# Mutating a minibinder against ribonuclease P protein

The target is the ribonuclease P protein component from Tibeticola.

Target sequence: MHGPTRSASVGRLKTRAQFQQVLAAGVWVRSAHFALHRLDAAQGHALGAVVPKRWARRAVTRNAIRRQMLELGERALPLAPAGAYVLRLCAPFDPKVFESATSEPLRRAVRSELEALLRLALHRAAAAGGQPS

Starting minibinder: MTLAARIVKRVFKEEGIKYDEEFFTLATIIANKFLFEGMSFKESVEDVEDLTGFSFKKEKKELKKIKKGLKKAKKELEKQQ

In silico complex, binder last:
């Protein structure tokens, strides 16, 4: 069915201080609406999601985006360098294009952009620190 | 240490800001947004308050010093482009 340790591969950030430290490490990879922060560690992976009210006024919207960040990040980040990571919403989705807070077009746009962001992050990590195998 | 953190460390020294670990970290987050994410200083501070829940009401003097130092740093970075 699934690997026995899949859920144990990426931990969650828990405390205000943990989030602040990763945010302070700066943006590693950026897209139109999202930023990925990375704070290197000796081993392990941890992930947090930040969806500010400024960029997504409705709680249902914020929760949907946060869920996708965590789902997609947990799948991709075991392949990234060991560290603590934060995915952050940093721009609003255009309400003229996305009229419903939980519309299927919005959900697909969020997923597509996050997948591309995470793929770019993995590609960048392979080029910068590791050798292609 | 990131470039933003190095700049904030210099600003603390130059402006005589007493070191405090949490304030230094928050100032570094502000610096990332102001110097590298295209936000105004006011927007950067507001965004950090929203992201972290921290209120800068009791740190207004220190925040003015951070603003002064970061504006100088922004001009220096722009000249290097």
């Amino acid at each position: 069915m699934h690997g026995p340790t899949r859920s144990a591969s990426v931990g969650r950030l828990k405390t205000r201080a943990q989030f602040q430290q990763v945010l302070a490490a700066g943006v590693w990879v950026r897209s139109a609406h999202f930023a990925l922060h990375r704070l290197d560690a000796a081993q392990g992976h941890a992930l947090g999601a930040v969806v500010p009210k400024r960029w997504a006024r409705r709680a249902v919207t914020r929760n949907a985006i946060r869920r996708q960040m965590l789902e997609l990040g947990e799948r991709a980040l075991p392949l990234a360098p060991a560290g603590a990571y934060v995915l952050r919403l940093c721009a609003p989705f255009d309400p003229k294009v996305f009229e419903s807070a939980t519309s299927e077009p919005l959900r697909r746009a969020v997923r597509s952009e996050l997948e591309a962001l995470l793929r770019l992050a993995l590609h960048r990590a392979a080029a910068a620190g590791g050798q292609p195998s | 240490m990131t470039l933003a953190a190095r700049i904030v460390k210099r600003v603390f020294k130059e402006e005589g800001i007493k070191y405090d670990e949490e304030f230094f970290t928050l100032a570094t987050i502000i610096a990332n947004k102001f110097l590298f994410e295209g936000m105004s200083f006011k927007e950067s501070v507001e965004d950090v308050e929203d992201l972290t829940g921290f209120s800068f009401k009791k740190e207004k003097k220190e925040l003015k010093k951070i603003k002064k130092g970061l504006k100088k740093a922004k001009k220096e970075l722009e000249k290097q482009q």

Every structure and outcome here is a computer prediction, not a lab measurement.

Mutant 1. Leu3Glu + Lys33Leu. In the starting binder, Leu3 has no stable contact, while Lys33 sits near the target's Arg88. The predicted verdict is greatly improved binding. Glu3 stays off the interface and Leu33 only grazes Arg88, but the binder's Met39 and Glu43 now engage target Arg54. Relief of repulsion between positive charges is a plausible reason, though neither mutation is tested alone. This becomes the template, the design that later mutations build on.

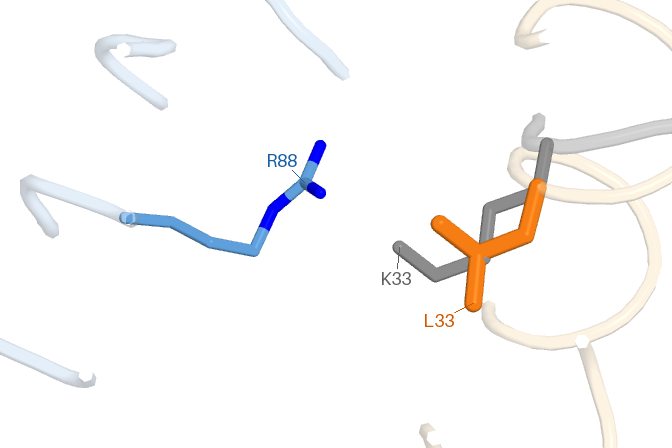
Lys33Leu beside target Arg88, with the old side chain in gray, the new one in orange and target residues in blue. Dashes in these pictures mark polar contacts in a single prediction; only those that persist from model to model count as bonds in the text.

Mutant 2. Thr2Ser + Leu26Lys. The binder's Thr2 rests on target Ala25, and Leu26 on target Gln20. Predicted recognition of the target is poorer. Both replacements keep those contacts and add hydrogen bonds, but binder Glu22 loses its bond to Gln20 and Asp50 loses packing. Lysine may be unwelcome on this arginine-rich surface.

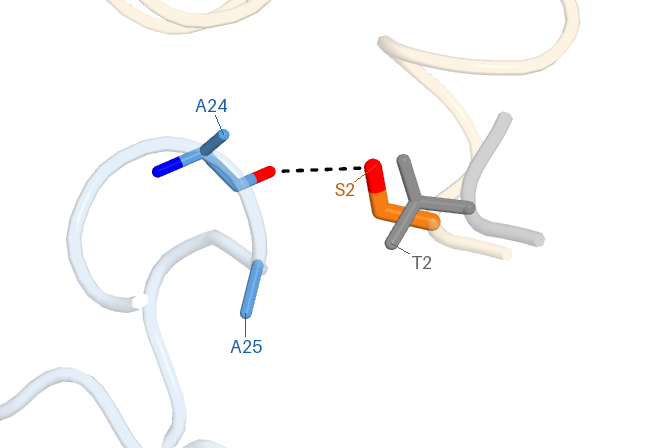
Thr2Ser with target Ala24 and Ala25.

Mutant 3. Leu26Ile + Asp50Leu. Binder Leu26 touches target Gln20, while Asp50 lies against target Pro52 and Lys53, hydrogen-bonding to the lysine's backbone. Modelled binding gets much worse. Ile26 still reaches Gln20, but Leu50 finds no lasting partner, so losing the aspartate is the likelier cause.

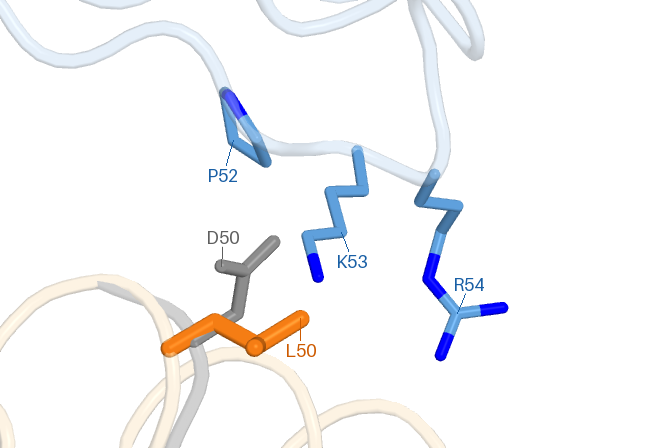
Asp50Leu with target Pro52, Lys53 and Arg54.

Mutant 4. Glu22Val + Glu46Asp. Binder Glu22 hydrogen-bonds to target Gln20, and Glu46 forms a salt bridge with target Arg54. The model reports a large loss in affinity. Val22 only brushes Gln20, and Asp46 loses the bridge. Valine's side chain cannot hydrogen-bond, and aspartate may be too short here.

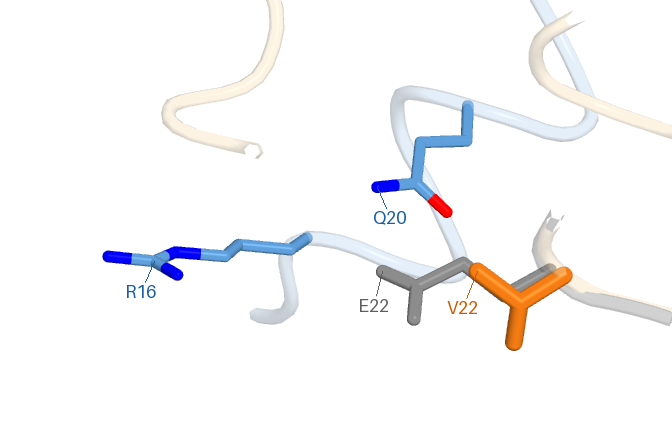
Glu22Val with target Arg16 and Gln20.

Mutant 5. Ile29Asn + Leu51Gln. Binder Ile29 nestles against target Gln20, Leu23 and Ala24, and Leu51 against target Val50, Pro52 and Arg88. The prediction: a much worse binder. Asn29 adds hydrogen bonds, but Gln51 keeps only Val50, and binder Glu22 and Asn32 lose their bonds. Polar amides probably suit these largely nonpolar patches poorly.

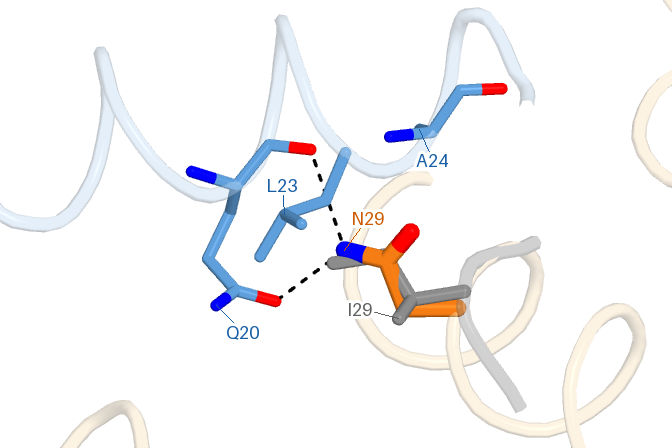
Ile29Asn with target Gln20, Leu23 and Ala24.

Mutant 6. Leu26Phe + Glu43Asp. Binder Leu26 meets target Gln20, and Glu43 pairs with target Arg54. The result is expected to bind far more loosely than the template. Asp43 keeps the salt bridge and Phe26 still meets Gln20, but binder Asp50 and Leu51 slip off target Pro52. The bulky ring may disturb the fit.

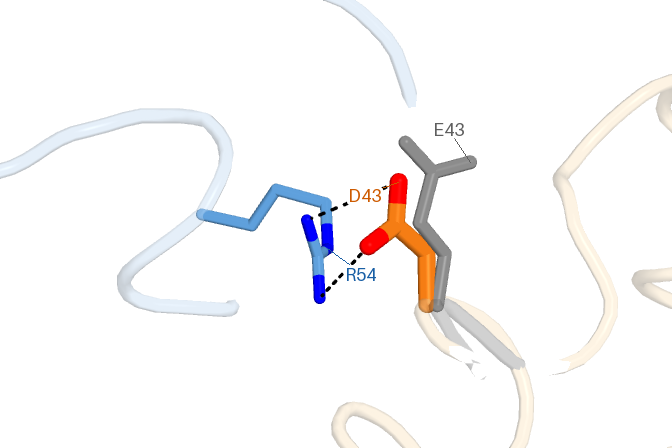
Glu43Asp with target Arg54.

Mutant 7. Glu37Gln + Gly53Gln. In the binder's loops, Glu37 bridges to target Arg30 and Arg88, and Gly53 skims target Arg16. The computed verdict is sharply reduced binding. Gln37 touches target Val27 and hydrogen-bonds to Arg30 but cannot form salt bridges, and Gln53 has no stable contact. Either the lost charge or the loss of a flexible glycine could be responsible.

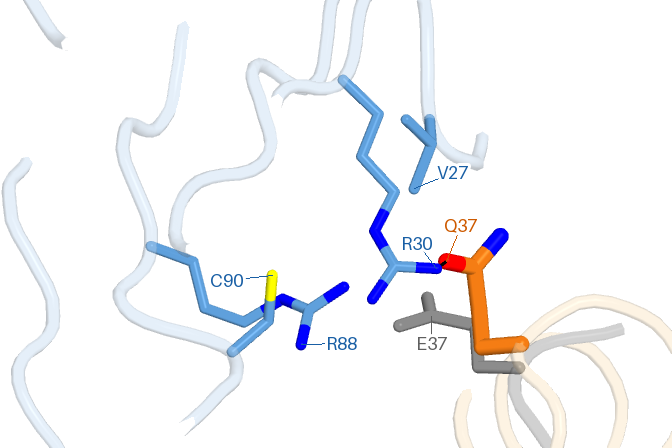
Glu37Gln with target Val27, Arg30, Arg88 and Cys90.

Mutant 8. Met39Glu + Leu51Thr. Binder Met39 leans on target Arg54, and Leu51 on target Val50, Pro52 and Arg88. Predicted recognition is much poorer. Glu39 leaves Arg54, Thr51 retains only Val50, and binder Glu37 loses its bridge to Arg88. The added negative charge apparently cannot make up for the lost packing.

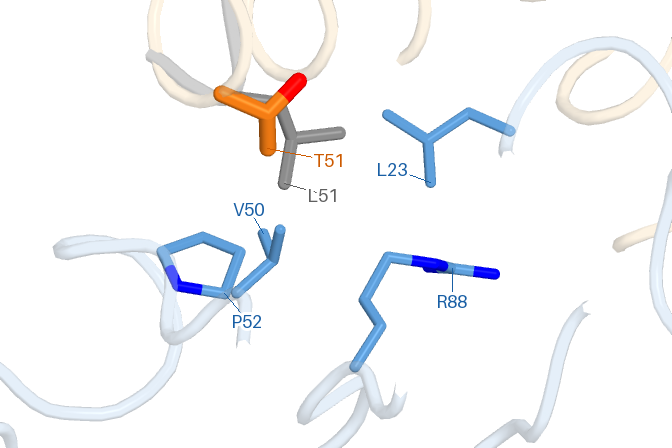
Leu51Thr with target Leu23, Val50, Pro52 and Arg88.

Mutant 9. Glu37Asp + Asp47Ala. Binder Glu37 pairs with target Arg30 and Arg88, and Asp47 with target Arg54. Modelled binding gets much worse. Asp37 preserves its bridges, whereas Ala47 hardly reaches Arg54, and binder Met39 and Glu43 lose interactions with that arginine too. This suggests the acid at 47 helps organize the cluster.

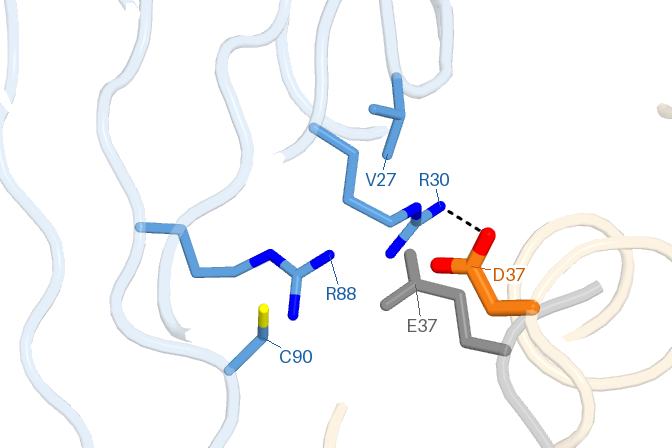
Glu37Asp with target Val27, Arg30, Arg88 and Cys90.

Mutant 10. Ile29Ala + Asp47Val. Binder Ile29 covers target Gln20, Leu23 and Ala24, while Asp47 bridges to target Arg54. Predicted affinity falls steeply. The model cannot place this mutant reliably, so its contacts are unknown. Removing both nonpolar bulk and a charge pair plausibly undermines the interface.

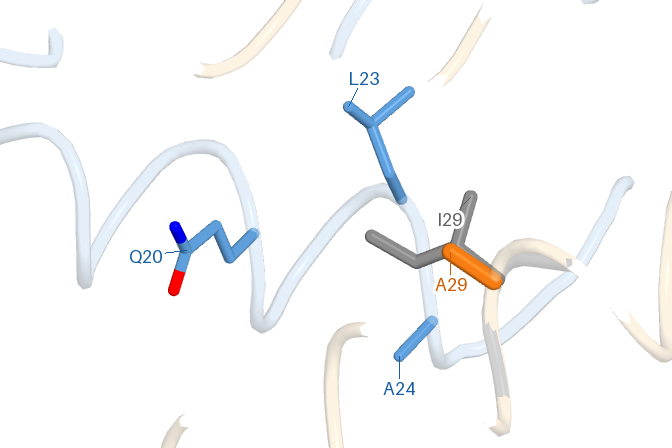
Ile29Ala with target Gln20, Leu23 and Ala24, the mutant overlaid on the template's pose.

Mutant 11. Glu22Asn + Glu37Gln. Binder Glu22 bonds to target Gln20, and Glu37 to target Arg30 and Arg88. The prediction: a far worse binder. No trustworthy pose emerges to explain it, though losing two acids probably reduces attraction to this basic surface.

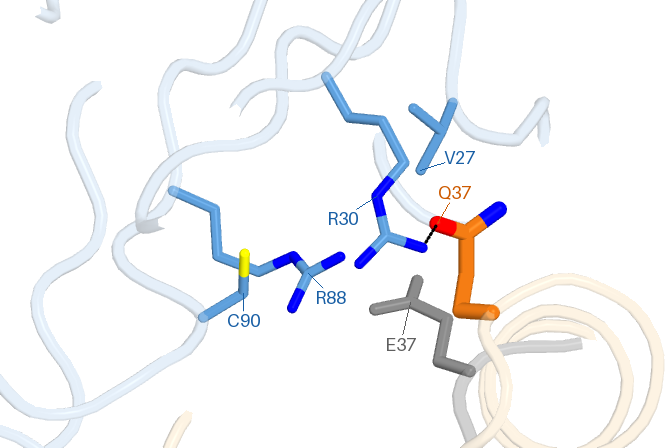
Glu37Gln with target Val27, Arg30, Arg88 and Cys90.

Mutant 12. Glu43Asp + Asp47Glu. Both binder acids rest against target Arg54 and form salt bridges with it. The result is expected to bind more tightly than the template. Both bridges survive, and the longer Glu47 now touches target Pro52 and hydrogen-bonds to target Trp55. That reach may explain the gain, although Asp43 could contribute, and its presence here casts suspicion on Phe26 in mutant 6. This becomes the new template.

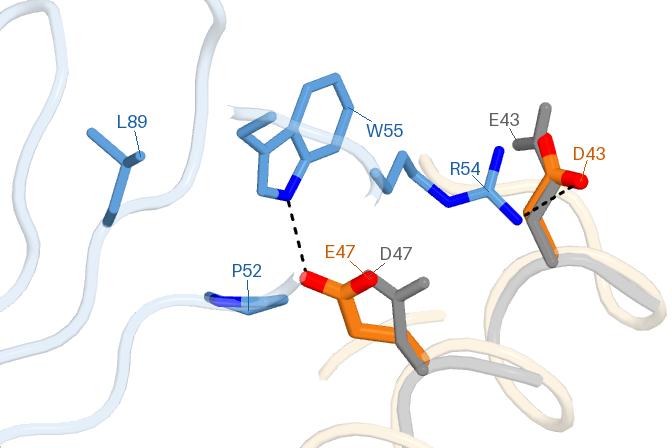
Asp47Glu and Glu43Asp with target Pro52, Arg54, Trp55 and Leu89.

Mutant 13. Glu22Met + Glu47Ala. Binder Glu22 bonds to target Gln20, and Glu47 engages target Pro52, Arg54 and Trp55. The predicted verdict is greatly reduced binding. The pose is too uncertain to read, but the result fits the earlier losses when either acid is removed.

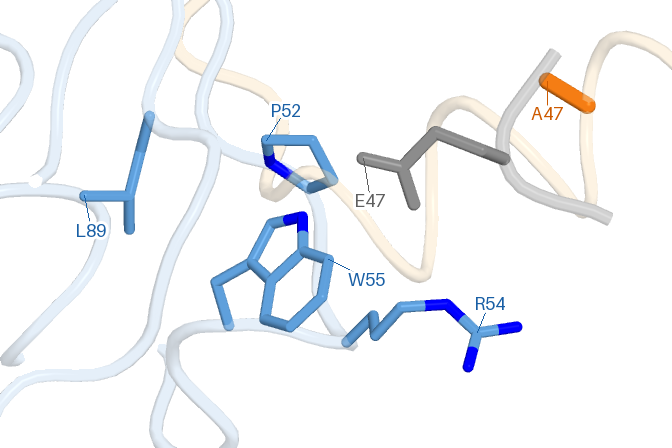
Glu47Ala with target Pro52, Arg54, Trp55 and Leu89, the mutant overlaid on the template's pose.

Mutant 14. Thr2Phe + Thr52His. Binder Thr2 touches target Ala25, and Thr52 touches target Gln20. Computed recognition is poorer. Phe2 loses its contact, and although His52 stays on Gln20, neighboring Asp50 and Leu51 each lose some packing. The rings may be too large for these sites.

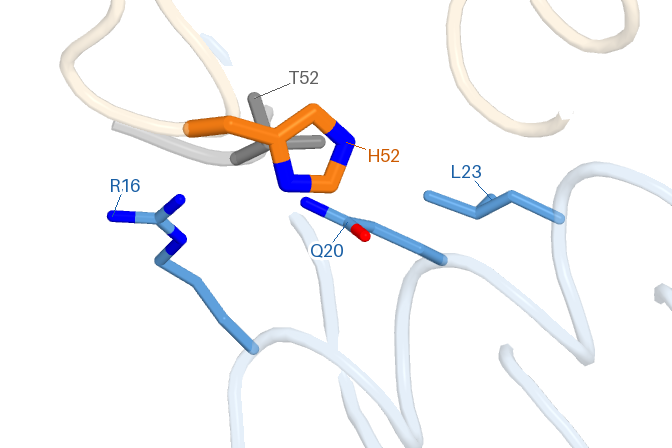
Thr52His with target Arg16, Gln20 and Leu23.

Mutant 15. Thr25Gln + Asn32Asp. Binder Thr25 sits against target Gln20 and Gln21, hydrogen-bonding to the latter, and Asn32 bonds to the backbone of target Ala24. Modelled binding gets worse. Gln25 shifts onto Gln21 and Ala24, Asp32 only skirts target Gly26 and Val27, and both hydrogen bonds vanish. Unlike asparagine, a charged aspartate cannot donate to a backbone carbonyl, which may account for part of the loss.

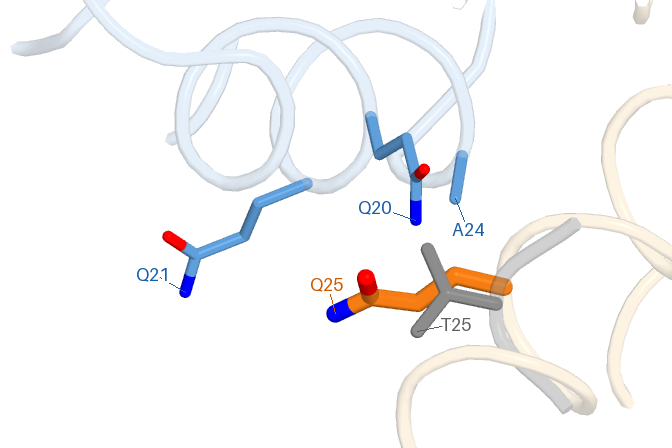
Thr25Gln with target Gln20, Gln21 and Ala24.

Mutant 16. Ile29Met + Leu51Met. Binder Ile29 fits against target Gln20, Leu23 and Ala24, and Leu51 against target Val50, Pro52 and Arg88. The model reports a large loss in affinity. The methionines keep all these partners and Met51 adds Leu23, though binder Leu26 leaves Gln20. The contacts explain little, but flexible methionine may cost more to hold in place.

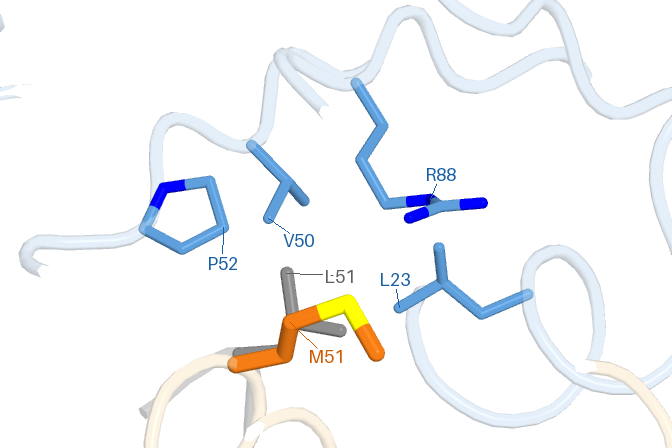
Leu51Met with target Leu23, Val50, Pro52 and Arg88.

The best design is mutant 12, which carries Leu3Glu + Lys33Leu + Glu43Asp + Asp47Glu. It is predicted to bind far better than the start, with a confidently modelled interface.

Final sequence: MTEAARIVKRVFKEEGIKYDEEFFTLATIIANLFLFEGMSFKDSVEEVEDLTGFSFKKEKKELKKIKKGLKKAKKELEKQQ

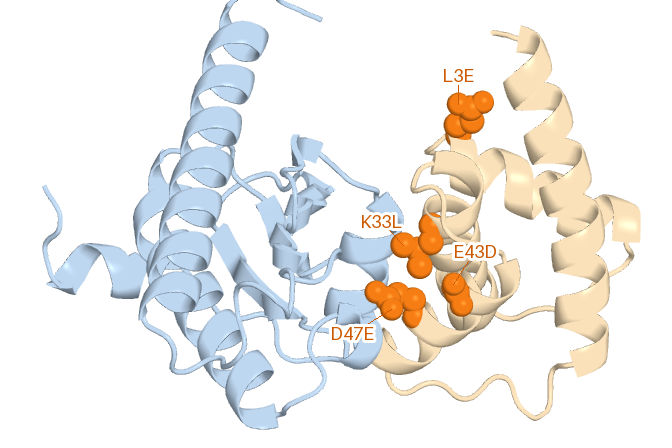
The final complex, with the target in pale blue, the binder in pale orange and side chains that differ from the start as orange spheres.

So what does this target want? Because mutations come in pairs, each position's role is an inference, but the predictions favor acids facing its arginines. The binder's Asp43, Glu46 and especially Glu47 surround target Arg54, supported by Met39. Binder Glu37 pairs with target Arg88, and Asp50 holds the backbone of target Lys53. Length seems to matter as well as charge, with glutamate preferred at 46 and 47.

The predictions also favor branched nonpolar side chains: binder Ile29 on target Leu23 and Ala24, Leu51 on target Val50 and Pro52, and Leu26 on target Gln20. Around these, binder Glu22, Thr25 and Asn32 supply hydrogen bonds to the target's helix.

They disfavor lysine at binder positions 26 and 33, removal of interface acids, and polar residues or methionine at 29 and 51. Rings at 2, 26 and 52 also appear only in mutants predicted to bind more weakly.